Researcher: The target is a bifunctional inhibitor/plant lipid transfer protein/seed storage helical domain-containing protein from Mesangiospermae.

Target sequence: MSKVDAGLNARQCKEERRLSVGACSSVLHGNPTPQCCYRIRVAHVECVCPVITPQLVAFIDVPRLIRIVQGCGRRVPRHFKCGSITTP

Starting nanobody, numbered sequentially along the chain: EVQLQESGGGLVQAGGSLRLSCAASGRIFNIFIMGWFRQAPGKEREFVAEIGWSDGSTYYADSVKGRFTISRDNAKNTVYLQMNSLKPEDTAVYYCAALRYGETFTPYWGQGTQVTVSS

Co-folded model of the target and the binder:
């Protein structure tokens, strides 16, 4: 029987973020590994978007990261607000 | 808080070498990336190099590949930037940076160290 109908709770999001940080440390200024791309494809926006603060946005190259997400095979909706980022 | 202290900057002739150091102290648990940025007068701060704290993976800006090497000493919570074959266009203030992950992502910046490469 399926157990996946509800969204992730706070503890599940913390674990998903931990795994994503472990796999994707390289994407800030490098290319993603296959493991990182997997994490990008399966990530839940309700887990990621709340941790995207103005301080983090000032540190990163947002347009480049959006291109990386698209290159990993994940669709990026237009005009989508994710924390302090709004996609074009 | 995390404090980042750069050292090793100075004046050097073109073709020369310098080694920068950045020691991290304070609440340093969960730092997952450290690296270097630089800023020349009148220009935007630009990425130079980074190293992943857990996996040791390194990444470089195209302008410094083959000339600069980032490395780390986990026991001292210190990263190094070995800069070889320096050019006048490498002249800038070099900033150490760290990204810490706890409940959110928190970037930290050092105060910078001047590197001046003369012709």
């Amino acid at each position: 029987m399926s157990k996946v109908d509800a969204g992730l709770n706070a503890r599940q999001c913390k674990e998903e973020r931990r795994l994503s940080v472990g796999a994707c440390s390289s994407v800030l200024h490098g290319n993603p590994t296959p493991q990182c791309c997997y994490r990008i494809r399966v990530a839940h926006v309700e887990c990621v978007c709340p941790v995207i603060t103005p301080q983090l946005v000032a540190f990163i190259d947002v347009p480049r990261l959006i291109r990386i997400v698209q290159g990993c095979g994940r669709r990026v909706p237009r005009h989508f607000k994710c924390g302090s980022i709004t996609t074009p | 808080e995390v404090q980042l202290q750069e050292s090793g900057g100075g004046l050097v002739q073109a073709g020369g070498s310098l080694r920068l150091s950045c020691a991290a102290s304070g609440r340093i648990f969960n730092i997952f990336i450290m690296g270097w940025f630089r800023q020349a007068p009148g220009k935007e701060r630009e990425f130079v190099a980074e190293i992943g704290w857990s996996d040791g993976s390194t990444y470089y800006a195209d302008s410094v590949k083959g000339r600069f090497t980032i490395s780390r000493d986990n026991a001292k919570n210190t990263v190094y930037l070995q800069m070889n074959s320096l050019k006048p266009e490498d002249t800038a203030v070099y900033y150490c940076a760290a990204l810490r992950y706890g409940e959110t992502f928190t970037p930290y910046w050092g105060q910078g160290t001047q590197v001046t490469v003369s012709s």

Modeller: All structures and binding effects here are inferred by computation, not measured.

Researcher: What do F29S, F32L and I33V do in CDR1?

Modeller: Together they are predicted to improve binding, and the variant becomes the parent. Leu32 keeps target Val21 but gives up Ser25, while Val33 keeps target Leu28 and trades Ser25 for Phe59. Position 29 has no steady contact either way. Elsewhere, binder Glu50 gains a hydrogen bond to the target's His29 backbone, Glu103 reaches target Lys14, and Tyr101 leaves target Arg17. Smaller side chains may seat the loop better, but no single substitution can be credited.

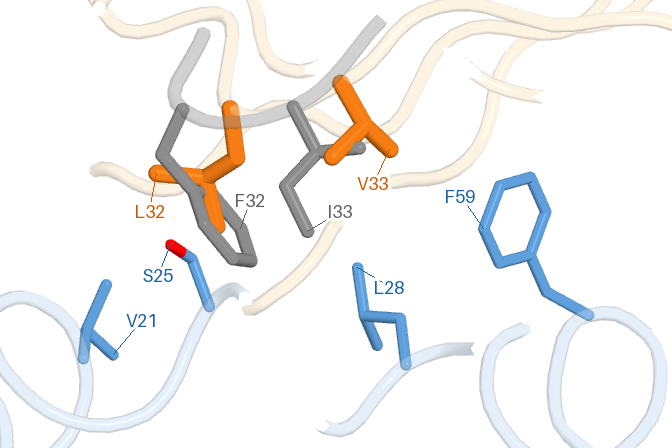
I33V and F32L near target Val21, Ser25, Leu28 and Phe59, with old side chains gray, new ones orange and target residues blue. The close-ups each come from a single predicted structure, whose polar contacts are dashed; the discussion ignores those that don't recur across predictions.

Researcher: And F105Y, in CDR3?

Modeller: It is predicted to bind more weakly, so Phe105 stays. Both rings lie against target Val21, Val51 and Leu56, but binder Glu50 loses its backbone hydrogen bond. A hydroxyl probably suits this greasy patch poorly, since shedding water costs energy unless it finds a polar partner.

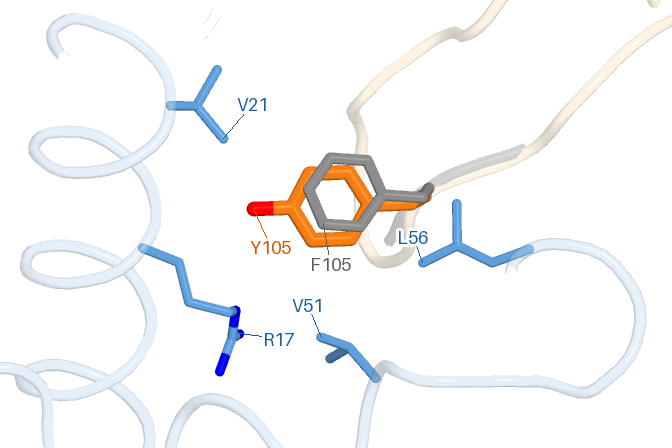
F105Y with target Arg17, Val21, Val51 and Leu56.

Researcher: What about removing a CDR3 hydroxyl with Y101F?

Modeller: Predicted binding is essentially unchanged, and the parent keeps Tyr101. Phenylalanine retains the contact with target Val21 and adds Arg17, so the hydroxyl appears dispensable.

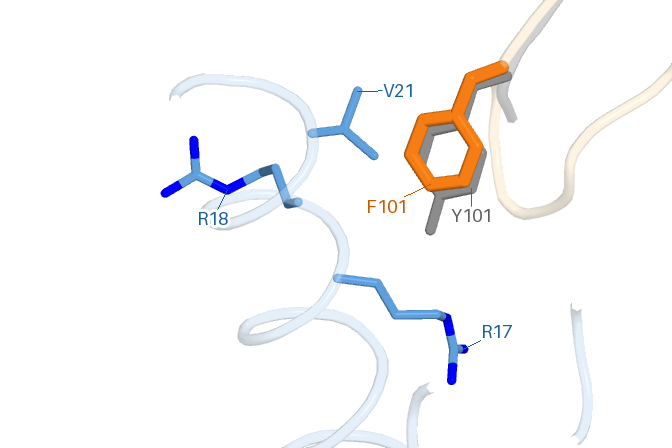
Y101F with target Arg17, Arg18 and Val21.

Researcher: How does the step with L32I, Y59S, L99M and T104W fare?

Modeller: It is far inferior by the score and is dropped. No reliable bound arrangement emerges, so the new contacts are unknown. In the parent, Leu32 meets target Val21, Tyr59 meets His29 and Gly30, and Leu99 meets Leu28, Leu56 and Phe59. Thr104 only grazes target Val51, and tryptophan might not fit there.

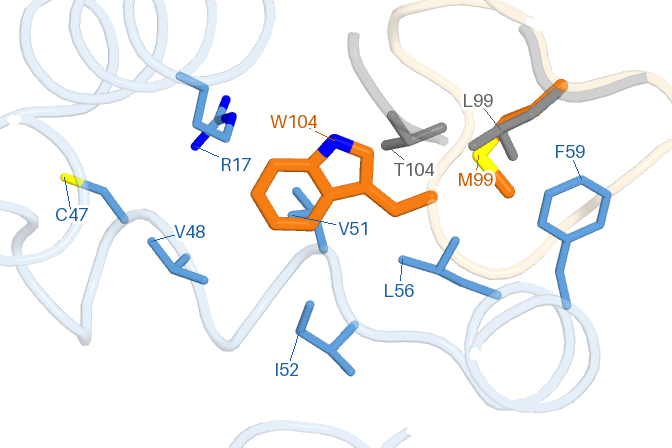
T104W and L99M overlaid on the parent's pose, near target Val51, Leu56 and Phe59.

Researcher: What follows from V33Y, Y59T, L99D and E103W?

Modeller: They are predicted to destabilize the complex greatly, and the parent stands. The variant cannot be placed with confidence. Plausibly, Asp99 puts a charge where leucine met hydrophobic residues, and Trp103 cannot replace glutamate's salt bridge to target Lys14.

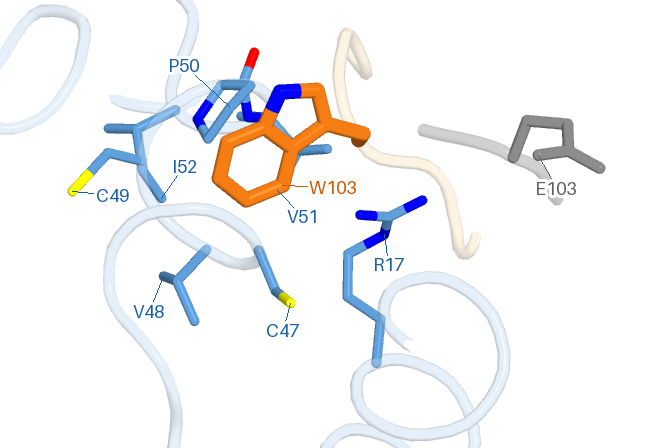
E103W overlaid on the parent's pose, near target Arg17 and Cys47 through Ile52.

Researcher: Take L32M, Y59F, Y101Q and P107G.

Modeller: Predicted binding is much weaker, with no dependable pose, so none is kept. Both binder residues touching target Val21 at positions 32 and 101 change, and glycine removes the proline ring that rested on target Gln55 and Phe59. Lost packing and a floppier CDR3 are possible causes.

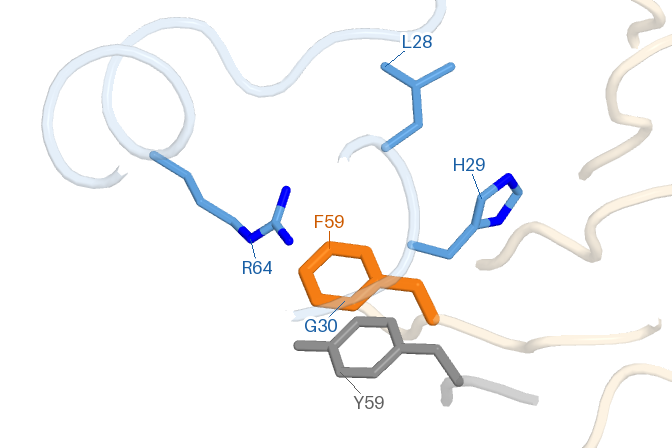
Y59F with target Leu28, His29, Gly30 and Arg64.

Researcher: And E103D, T104I and P107L, all in CDR3?

Modeller: This variant is inferior by the score and is set aside. The shorter Asp103 only brushes target Lys14 and Arg17, without glutamate's salt bridge. Ile104 has no steady contact, while Leu107 keeps proline's partners. Binder Val33 also loses target Leu28, Phe105 loses Val21, and Glu50 loses its backbone bond, suggesting a wider loosening.

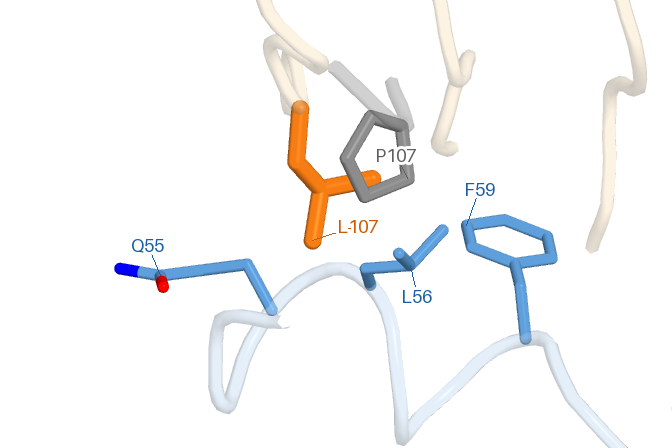
P107L with target Gln55, Leu56 and Phe59.

Researcher: What happens with M34I, S57G, G102T and P107Q?

Modeller: The variant is predicted to bind more tightly and becomes the parent. Gln107 preserves contact with target Gln55 and Phe59 and hydrogen-bonds to the Gln55 backbone, which proline cannot do. Positions 34 and 102 remain without steady contacts.

CDR2 rearranges too. Binder Glu50 leaves target His29, Asp55 moves against it, and Gly57 just skims it, while binder Tyr59 gains a hydrogen bond to target Asp61. Binder Ala97 loses its packing on target Phe59. The new polar bonds may explain the gain, though the four substitutions are not separated.

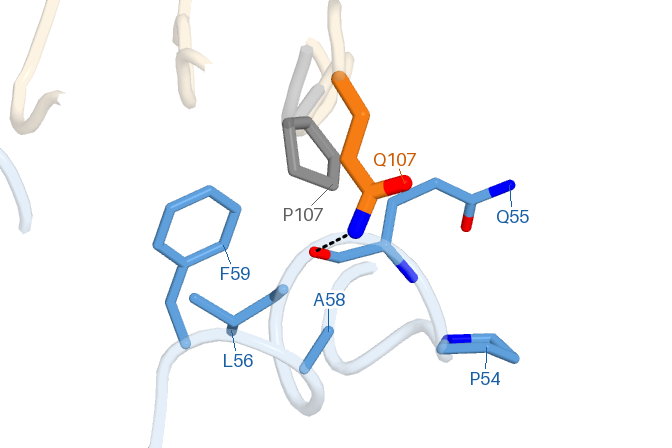
P107Q with target Pro54, Gln55, Leu56, Ala58 and Phe59.

Researcher: What does R100K do in CDR3?

Modeller: It is superior by the score, so Lys100 joins the parent. Neither arginine nor lysine steadily touches the target, and the contacts do not explain the improvement.

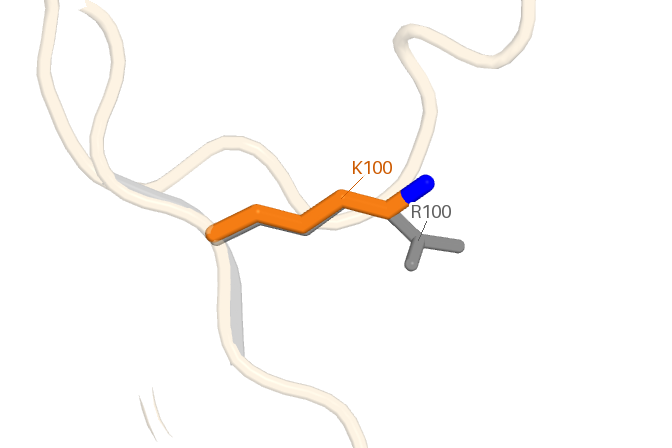
R100K, with no target residue close enough to be drawn.

Researcher: How about D55H, A98H and Y101I?

Modeller: They are predicted to impair binding severely and are discarded. No trustworthy pose remains. The parent's Asp55 hydrogen-bonds to target His29, Ala98 lightly touches target Phe59, and Tyr101 covers target Val21. Histidines might disturb that bond or crowd the CDR3 base.

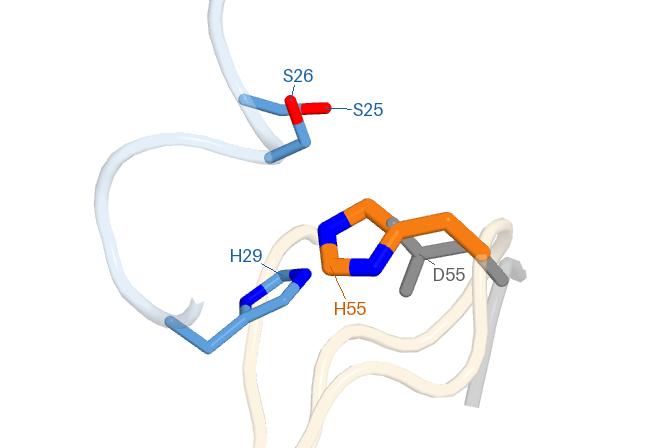
D55H overlaid on the parent's pose, near target Ser25, Ser26 and His29.

Researcher: And D55A, L99R and Y101F?

Modeller: The complex is predicted to be far less stable, with no clear binding mode, so the parent holds. Alanine cannot make aspartate's bond to target His29, and arginine brings charge to the position facing target Leu56 and Phe59. These are likelier causes than Y101F, which is neutral alone in an earlier parent.

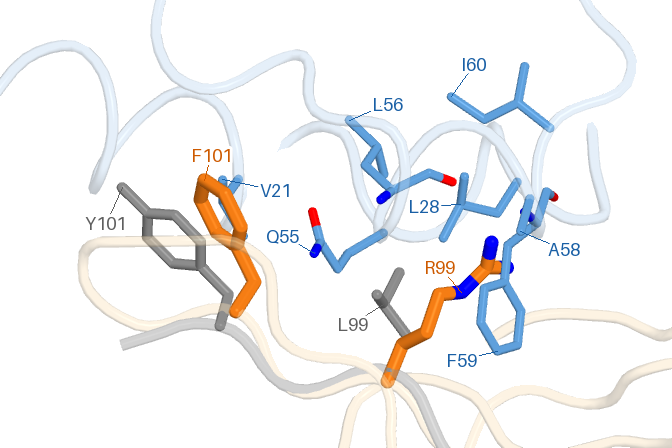
L99R and Y101F overlaid on the parent's pose, near target Val21, Leu28, Leu56 and Phe59.

Researcher: What comes of V33W, E50M and Q107E?

Modeller: The step is far inferior by the score and is not kept. Trp33 retains valine's partners, and binder Ala97 and Trp109 gain contact with target Phe59. However, Glu107 lacks glutamine's donor for the target Gln55 backbone. Position 50 moves from target Leu28 to His29, which binder Asp55 loses, and binder Tyr59 no longer packs against target Asp61. Extra packing apparently cannot offset these losses.

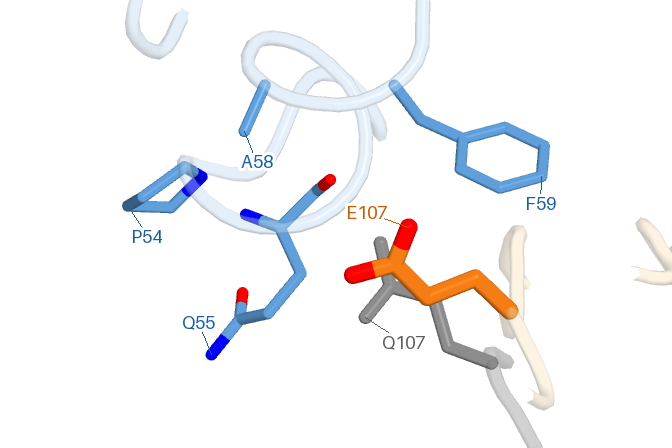
Q107E with target Pro54, Gln55, Ala58 and Phe59.

Researcher: Consider L32N, Y59R, L99R and Y101G.

Modeller: These are predicted to impair binding greatly, leaving the pose unresolved and the parent in place. Three nonpolar contacts, with target Val21 or Leu56 and Phe59, lose their hydrophobic side chains. Arginine at binder 59 could also be repelled by target Arg64, which the tyrosine touches.

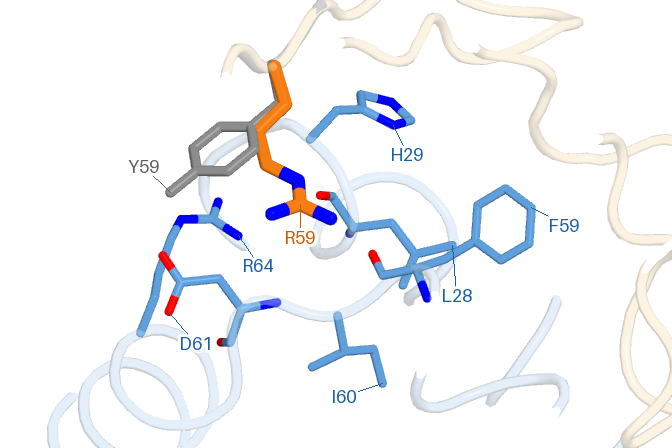
Y59R overlaid on the parent's pose, near target His29, Asp61 and Arg64.

Researcher: What about S29P, N30G, G57S and Q107R?

Modeller: The variant is predicted to bind much more weakly and is dropped. Binder positions 29 and 30 still lack steady contacts. Ser57 takes over the hydrogen bond to target His29 from Asp55, Glu50 returns to His29, and binder Tyr59 loses target Arg64. Arg107 keeps glutamine's packing but not its backbone bond. Those changes may matter, as may altered CDR1 geometry.

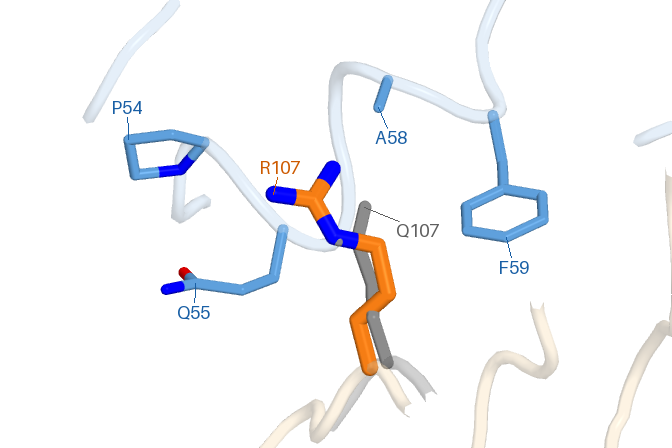
Q107R with target Pro54, Gln55, Ala58 and Phe59.

Researcher: And G52R alone, in CDR2?

Modeller: It is predicted to destabilize the complex sharply, so Gly52 stays. Glycine scarcely touches target His29, whereas arginine lies against target Ser25 and Ser26. His29 switches from binder Asp55 to Glu50 and Phe47, and binder Phe37 loses target Ala58. The added bulk probably pushes the binder into a poorer fit despite the new contacts.

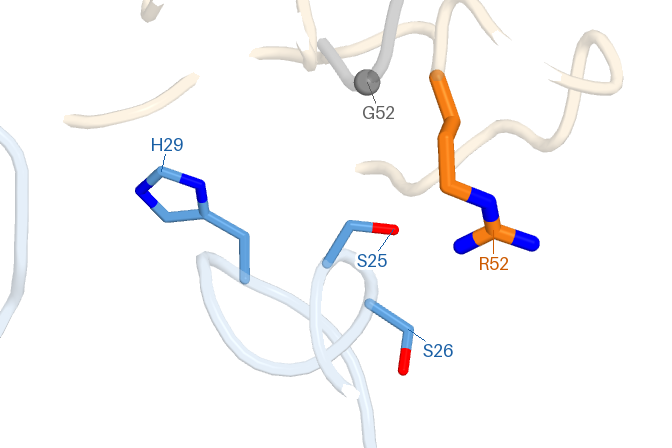
G52R with target Ser25, Ser26 and His29.

Researcher: How do V33F, G57L, A97P and F105Y fare?

Modeller: They are far inferior by the score, yield no credible pose and are not adopted. Larger residues may crowd target Leu28, His29 and Phe59, and proline may distort the strand entering CDR3. F105Y is also unfavorable alone in an earlier parent.

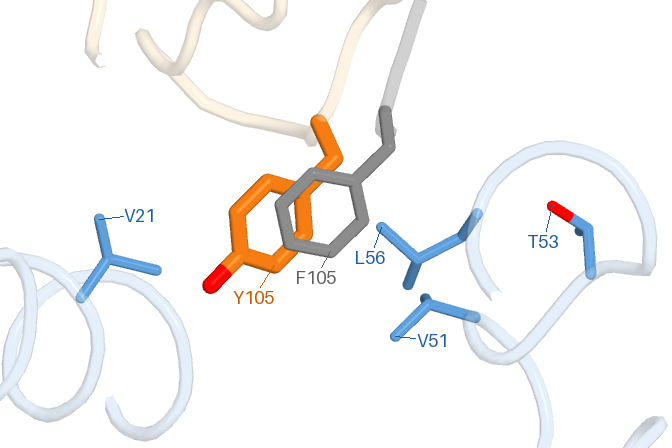
F105Y with target Val21, Val51, Thr53 and Leu56.

Researcher: What is the effect of G35Y, Y59H and F105V?

Modeller: Predicted binding falls steeply and the placement is uncertain, so the parent remains. Tyrosine may not fit where Gly35 grazes target Phe59. Histidine may fall short of target Asp61, and valine offers less surface than phenylalanine to target Val51 and Leu56.

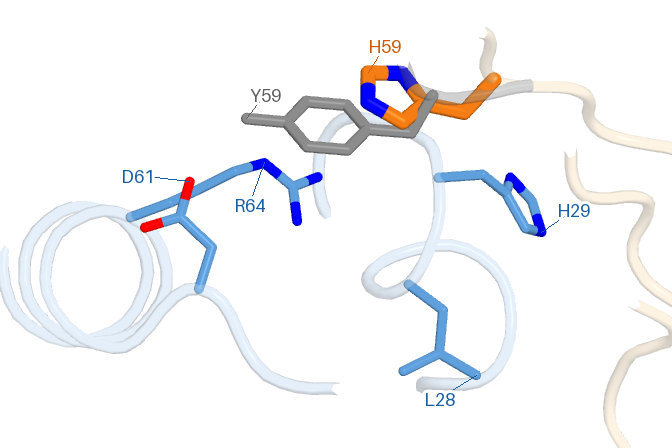
Y59H with target Leu28, His29, Asp61 and Arg64.

Researcher: Which design is best overall?

Modeller: The one carrying F29S, F32L, I33V, M34I, S57G, R100K, G102T and P107Q. It is far superior to the start by the score, with a confidently predicted interface.

Final sequence: EVQLQESGGGLVQAGGSLRLSCAASGRISNILVIGWFRQAPGKEREFVAEIGWSDGGTYYADSVKGRFTISRDNAKNTVYLQMNSLKPEDTAVYYCAALKYTETFTQYWGQGTQVTVSS

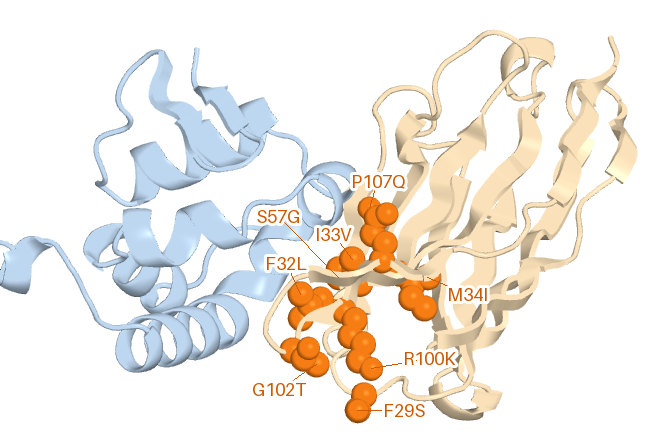
The final complex, with the target pale blue, the binder pale orange and side chains that differ from the start as orange spheres.

Researcher: What does this target want from a binder?

Modeller: The predictions favor nonpolar cover for its helices. Binder Leu32 and an aromatic residue at 101 meet target Val21, while Phe105 meets Val51 and Leu56. Binder Val33, framework Phe37 and Leu99 surround target Phe59.

Around that core, they favor well-placed polar partners: binder Asp55 for target His29, Tyr59 for target Asp61, Glu103 for target Lys14, and Gln107 for the target's Gln55 backbone. Lysine is preferred to arginine at binder 100, for reasons the contacts do not reveal.

Single substitutions argue against tyrosine at binder 105 and arginine at 52. Charge at 99, bulk at 33 or 35, and replacing Asp55, Tyr59 or Gln107 also look unfavorable, though that evidence comes only from combined substitutions.